The target was a phosphopantetheine-binding protein from Rummeliibacillus, or possibly one domain of it. The site was a largely helical surface with exposed hydrophobic side chains and charged residues around them.

Target sequence: MTKQELKTLVQEYLDEDLEEVDWTESLLDLGMDSIRMMAIVDDIRVTGINVNFMEFAEKPSLEGWYNAITLHTN

Starting design, a 92-residue minibinder: SNYLDDYESVEEFIEEVKELLKDYPRAEIIFKPEGDIDIFIEDKNGNETLLLLIKDEDGRYRLFRYDKETGEEEEITAREIIDIIREIVENN

Here is the predicted structure of the unmutated complex.
């Protein structure tokens, strides 16, 4: 999964425009919640990448999520 | 009307949850900025349970289990949360 693919996926769940967002900024400050976070984790798992919800919850930013995705990508 | 059943406070309730989970590594309690609390638990088969404590305007907590199949929250009691957690911990 590329950075652009991740940003496009997360954008589906947020009203805020992510195009110029700082990748270290907390998505919770942008309106992300635990239900949408779980849905995003499930969407990523459908692509074959077995990310963990706790990893996403601990570092709830585009950078943190991208790093977790990279670690679980073969 | 009694969101926390026999518990006098959310702090008392969360201390019992922490005690139940003290030796269970596949769980996390997430304290959110506005005071909402999530409890996440994964069993040894990878089944995920997400429990939500949502603070209302009066500072009282409403308690929910998230249902991934429907995308909806089902309101539950504090006792039901304790029973869910205990069953997962005791069987995993």
């Amino acid at each position: 999964m590329t950075k652009q693919e991740l940003k496009t996926l997360v954008q589906e769940y947020l009203d805020e425009d992510l195009e110029e967002v700082d990748w270290t900024e907390s998505l919770l400050d942008l309106g992300m919640d635990s239900i949408r976070m779980m849905a995003i984790v499930d969407d990523i798992r459908v692509t074959g990448i077995n990310v963990n919800f706790m990893e996403f919850a601990e570092k709830p930013s585009l950078e943190g999520w991208y790093n977790a995705i990279t670690l679980h990508t073969n | 009307s009694n969101y926390l059943d026999d518990y006098e406070s959310v702090e008392e309730f969360i201390e019992e949850v922490k005690e139940l989970l003290k030796d269970y590594p596949r769980a996390e309690i997430i304290f959110k900025p506005e005071g909402d609390i999530d409890i996440f638990i994964e069993d040894k088969n990878g089944n995920e349970t997400l429990l939500l404590l949502i603070k209302d305007e009066d500072g009282r907590y409403r308690l929910f289990r998230y249902d991934k199949e429907t995308g909806e929250e089902e309101e539950i009691t504090a006792r039901e949360i304790i029973d869910i957690i205990r069953e997962i911990v005791e069987n995993n």

The binder faced the target's I35, M38, F53, M54 and A57 mainly with side chains from four strands. Nearby on the target lay the polar S34 and the charged D42, R45 and E58. All structures and binding outcomes here came from a prediction model, not from measurement. Each design was made from, and compared with, the best so far, called the reference, which at first was the starting design.

The first design carried F40E, replacing a ring on the binder's second strand that lay against the target's F53 and M54. It ranked worse. The model could not place it reliably, so its contacts were unknown, but a carboxylate is probably a poor partner for two nonpolar side chains.

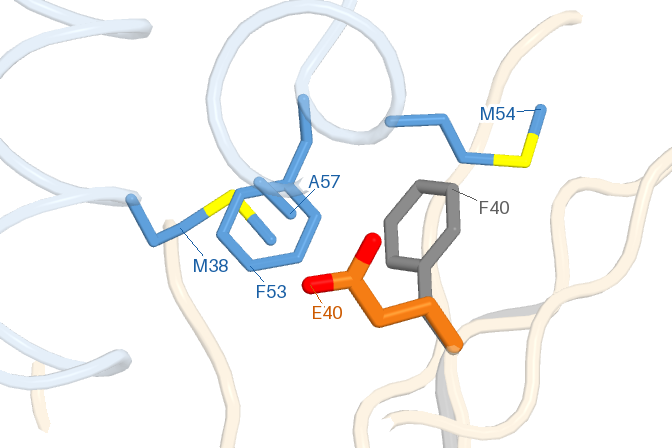
F40E overlaid on the reference pose near target M38, F53, M54 and A57, with the old side chain gray, the new one orange and target residues blue. In every panel, a dashed line is a polar contact in that particular model; the discussion ignores those that don't recur across predictions.

F40W and L50R came together, changing that same ring and a third-strand leucine that rested on the target's S34 and M38. Predicted binding was weaker, and no dependable pose emerged. The larger indole or a charge beside M38 could each have been responsible.

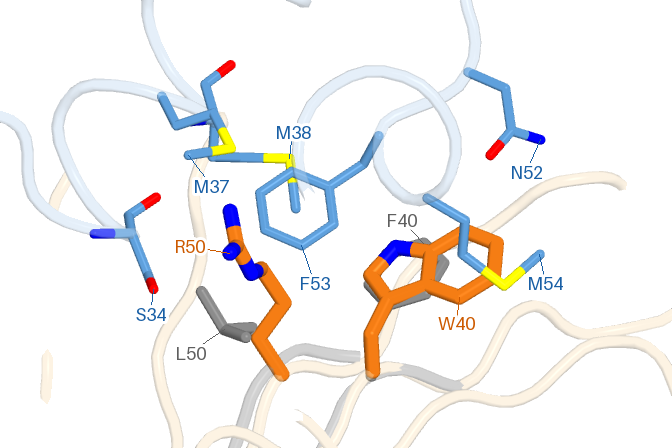
F40W and L50R overlaid on the reference pose, with target S34, M37, M38, N52, F53 and M54.

F40N put a small, neutral amide where the ring had met target F53 and M54. By the model, this design was less likely to bind. Its placement was uncertain, but the result suggested that a polar group suited this spot poorly even without a charge.

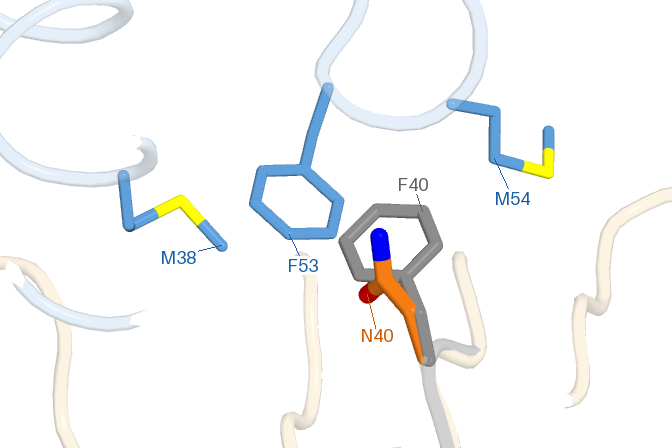
F40N overlaid on the reference pose beside target M38, F53 and M54.

The next design combined I30V, at a first-strand residue touching target A57, with Y66R, at a fourth-strand tyrosine lying on target I35. The pair was expected to hurt. The model settled on no clear pose. Either trimming the isoleucine or trading the ring for a charge might have weakened nonpolar packing.

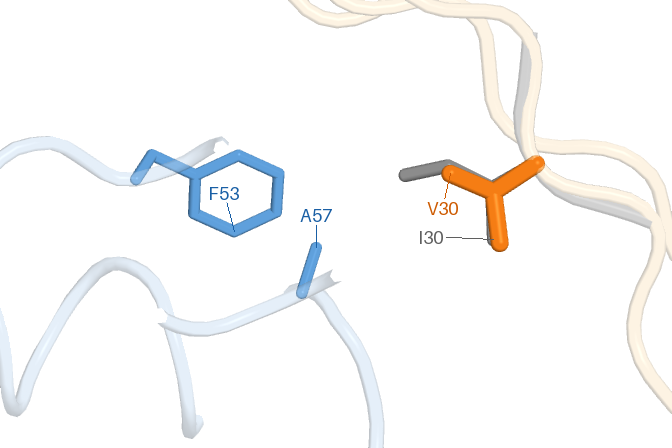
I30V overlaid on the reference pose next to target F53 and A57.

D38E lengthened a second-strand aspartate that hydrogen-bonded to target S34, while L50A cut back the leucine over target S34 and M38. This design ranked below the reference and had no trustworthy pose. A displaced hydrogen bond and lost cover for M38 were both plausible causes.

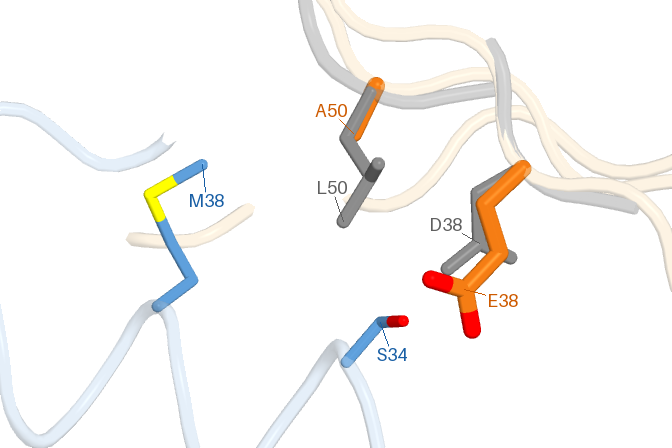
D38E and L50A overlaid on the reference pose, with target S34 and M38.

F40L and L50V shrank the side chains facing target F53 and M54 and target S34 and M38, respectively. Predicted binding weakened, and the binder's position was left unresolved. Both replacements were hydrophobic, which suggested that shape or reach also mattered at one or both positions.

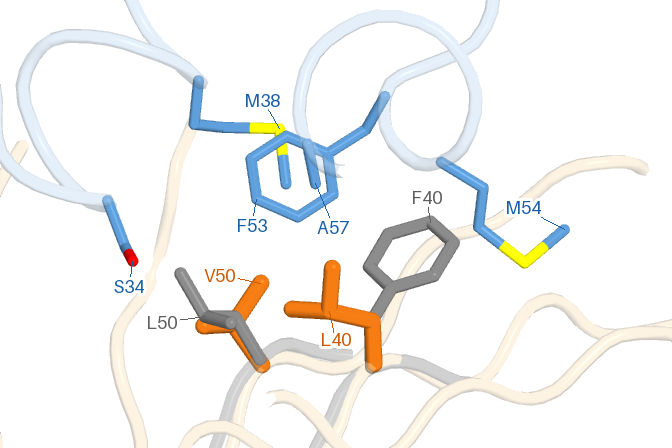
F40L and L50V overlaid on the reference pose among target S34, M38, F53, M54 and A57.

D38E was then tried alone, on the aspartate bonded to target S34. It ranked worse, with no reliable pose to inspect. Since the charge was unchanged, the extra methylene may have carried the carboxylate out of position for the serine hydroxyl.

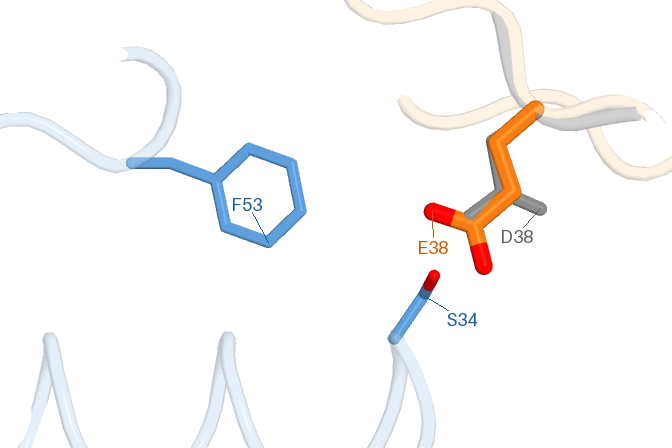
D38E overlaid on the reference pose near target S34 and F53.

L50Y and L52K replaced two third-strand leucines, the first on target S34 and M38 and the second on target I35. The model judged binding less likely and offered no firm placement. Tyrosine may have crowded the surface, or lysine may have suited I35 poorly.

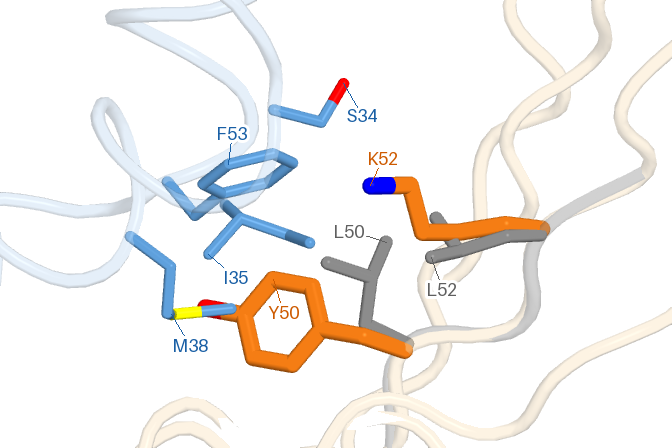
L50Y and L52K overlaid on the reference pose, with target S34, I35, M38 and F53.

F40Q offered a longer amide in place of the ring on target F53 and M54. The edit was expected to hurt, and the pose was uncertain. Taken with glutamate and asparagine, it implied that this patch needed a broad nonpolar face.

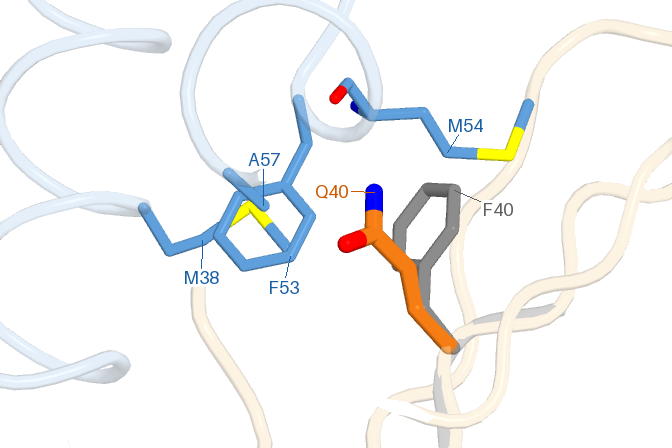
F40Q overlaid on the reference pose beside target M38, F53, M54 and A57.

E28V was paired with D38Y. The binder's E28, on the first strand, had touched target M54 and E58, bringing two negative charges close, and D38 had bonded to target S34. The design ranked worse and could not be placed with confidence. Tyrosine could hardly have reproduced the aspartate's geometry, but this design alone could not separate the edits.

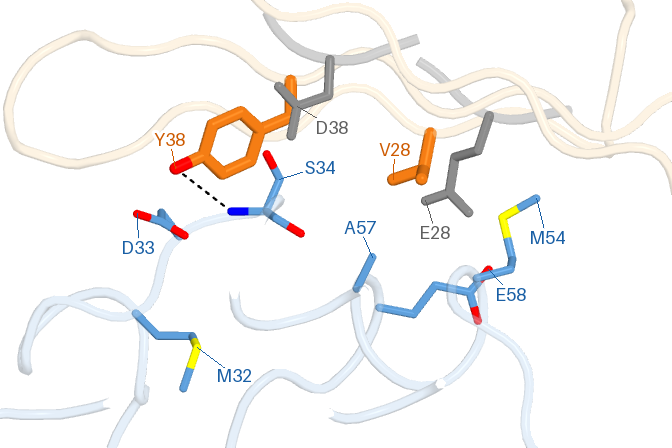
E28V and D38Y, with target M32, D33, S34, M54, A57 and E58.

E28V by itself replaced the glutamate next to target M54 and E58. Predicted binding was far stronger, and this design became the reference. V28 nestled against target F53, M54 and A57. It probably both relieved repulsion from E58 and extended the hydrophobic contact, with a branched side chain well suited to a strand. The comparison also pointed to D38Y as the liability in the preceding design.

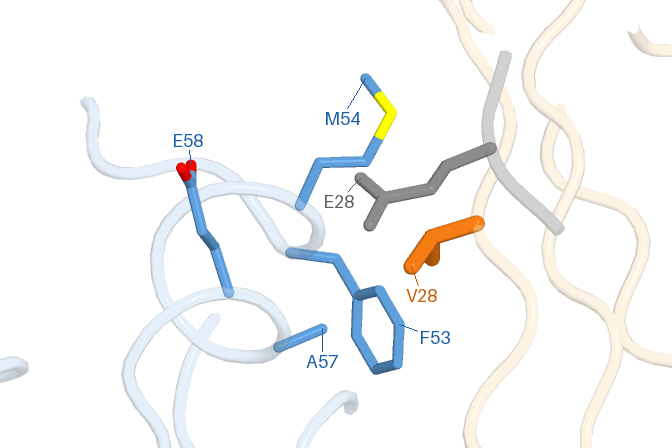
E28V beside target F53, M54, A57 and E58.

With V28 in place, D38N and L50N were introduced. In the reference, D38 touched and hydrogen-bonded to target S34, and L50 spanned target S34, I35 and M38. The design ranked far worse, and no convincing pose remained. Neutralizing the aspartate may have weakened its bond, and an amide at 50 may have suited the nonpolar surface poorly, but their shares were unknown.

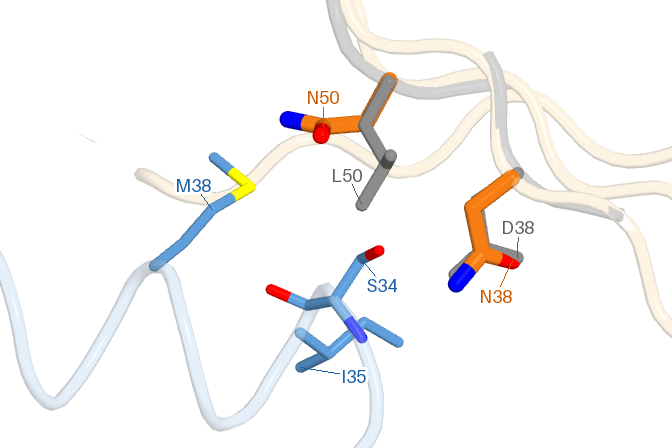
D38N and L50N overlaid on the reference pose, with target S34, I35 and M38.

A27L enlarged a first-strand residue that only grazed target M54, and F40A removed the ring against target F53 and M54. This design was less likely to bind, by the model. L27 remained marginal, and A40 still touched both partners. The binder's R26 gained contact with target M54 and a salt bridge to E58, which V28 also reached, while I30 lost target F53 and E48 lost target M38. The interface seemed to have shifted, perhaps around the space left by the ring, though neither edit was isolated.

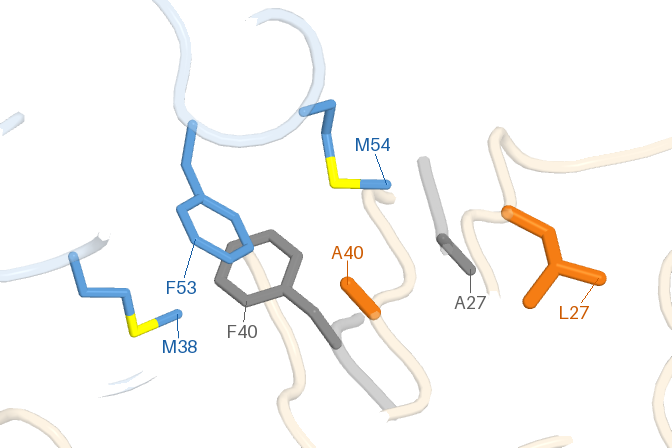
A27L and F40A, with target M38, F53 and M54.

T49P changed a third-strand residue that had no consistent contact with the target. Predicted binding was much weaker. P49 made no steady contact either, but its neighbor E48 lost target M38. Proline lacks a backbone amide hydrogen and restricts the chain, so it may have distorted the strand carrying E48 and L50.

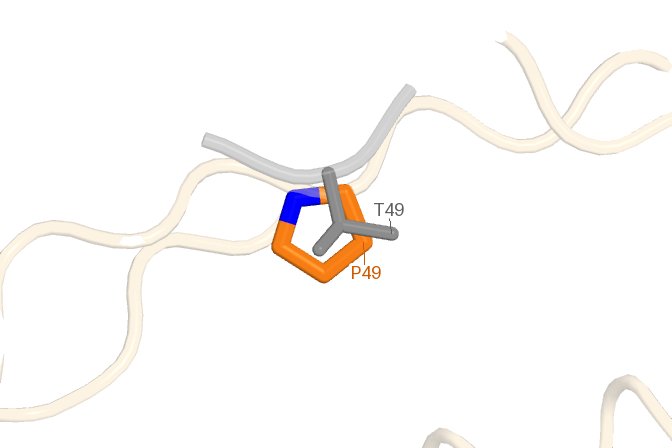
T49P, with no target residue near enough to be drawn.

F40L was next tested alone, exchanging the ring on target F53 and M54 for a branched aliphatic group. It ranked far worse. L40 kept both partners, although the binder's I30 lost target F53. A flat ring probably fitted better here, but the contacts did not explain why leucine cost more than the design containing alanine.

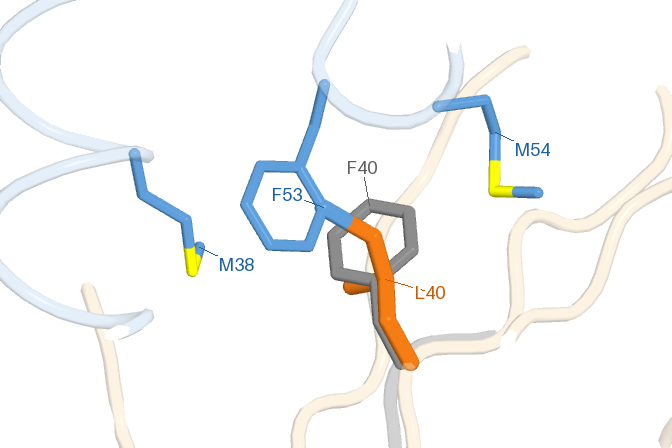
F40L near target M38, F53 and M54.

F40Y added a hydroxyl to the ring facing target F53 and M54. The edit was expected to help, and it was carried into a new reference alongside V28. Y40 kept both contacts and also reached target M38. It likely preserved the aromatic fit while extending it a little, and no new hydrogen bond appeared.

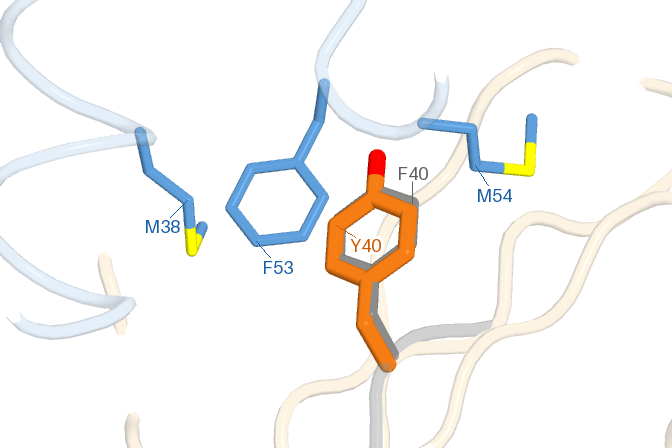
F40Y near target M38, F53 and M54.

L50V shortened the leucine that lay across target S34, I35 and M38. Predicted binding was weaker. V50 retained only M38, which gained a contact with the binder's Y66 but lost those with E48 and K68. Valine was apparently too short to span this part of the helix.

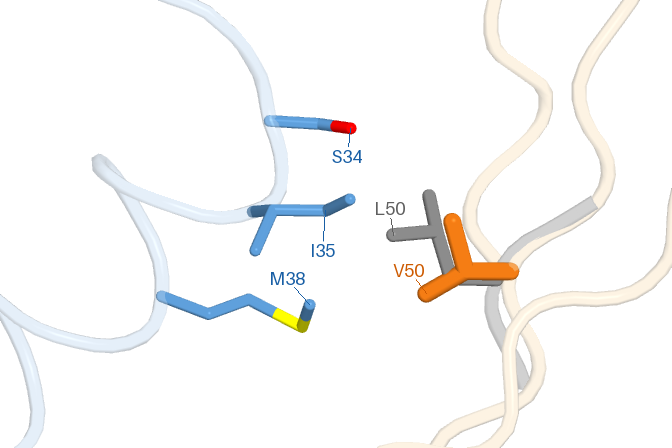
L50V, with target S34, I35 and M38.

A27Y placed a large ring where alanine had just brushed target M54. The design ranked about the same, so the reference stood. Y27 likewise made only a glancing contact, probably because this position pointed away from the main interface.

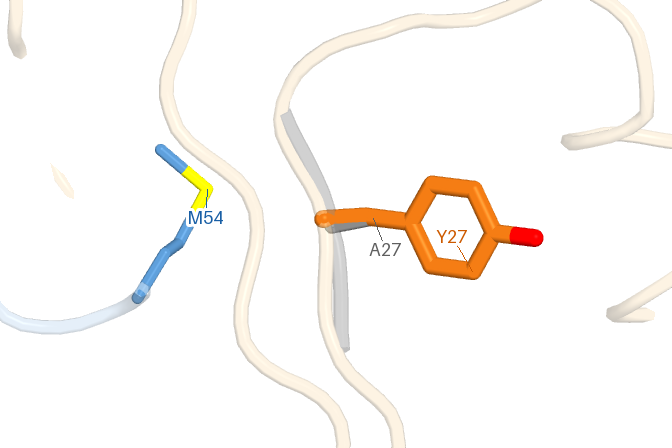
A27Y near target M54.

A27Y was then combined with K32F, both on the first strand, where A27 had skimmed target M54 and K32 had hardly reached target D33. The model found this design more likely to bind, and it became the reference with both edits. Y27 stayed peripheral, whereas F32 lay against target L28 and D33. Because A27Y alone had made little difference, the gain most likely came from K32F extending the nonpolar contact to L28.

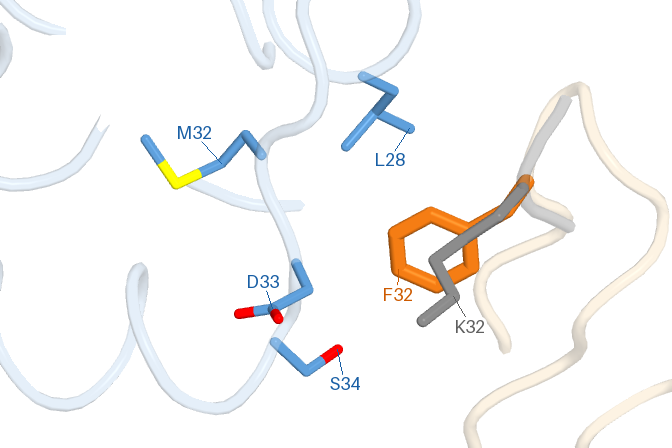
K32F, with target L28, M32, D33 and S34.

That design was the best overall. It carried A27Y, E28V, K32F and F40Y, ranked far better than the start, and had a confidently predicted interface.

Final sequence: SNYLDDYESVEEFIEEVKELLKDYPRYVIIFFPEGDIDIYIEDKNGNETLLLLIKDEDGRYRLFRYDKETGEEEEITAREIIDIIREIVENN

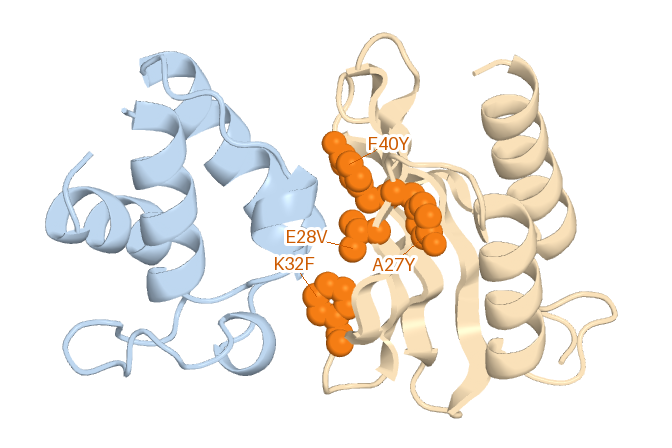
The whole final complex, with the target pale blue, the binder pale orange and the side chains that differ from the start as orange spheres.

For this target, the predictions favor nonpolar cover of F53, M54 and A57, supplied by the binder's V28, I30 and Y40. Position 28 did best with a small hydrophobic residue in place of an acid near target E58. Position 40 did best with tyrosine, followed by phenylalanine, although its contact with target M38 did not persist in the final model. Tryptophan there was tested only alongside another edit. At the edge, the predictions favor phenylalanine at 32 against target L28 and D33, with the binder's P33 touching target L28 and D29.

Along the helix bearing target S34, they favor a short aspartate at 38 for the hydrogen bond and leucine at 50 to reach across to M38. The binder's Y66 on target I35, E48 on M38, R26 on M54 and K68, salt-bridged to D42, also contributed to the final interface, though none was tested alone. Position 27 appeared tolerant. The predictions argue against polar or aliphatic replacements for the ring at 40, longer side chains at 38, shortening L50, and proline in the strand at 49, even though that position made no steady contact with the target.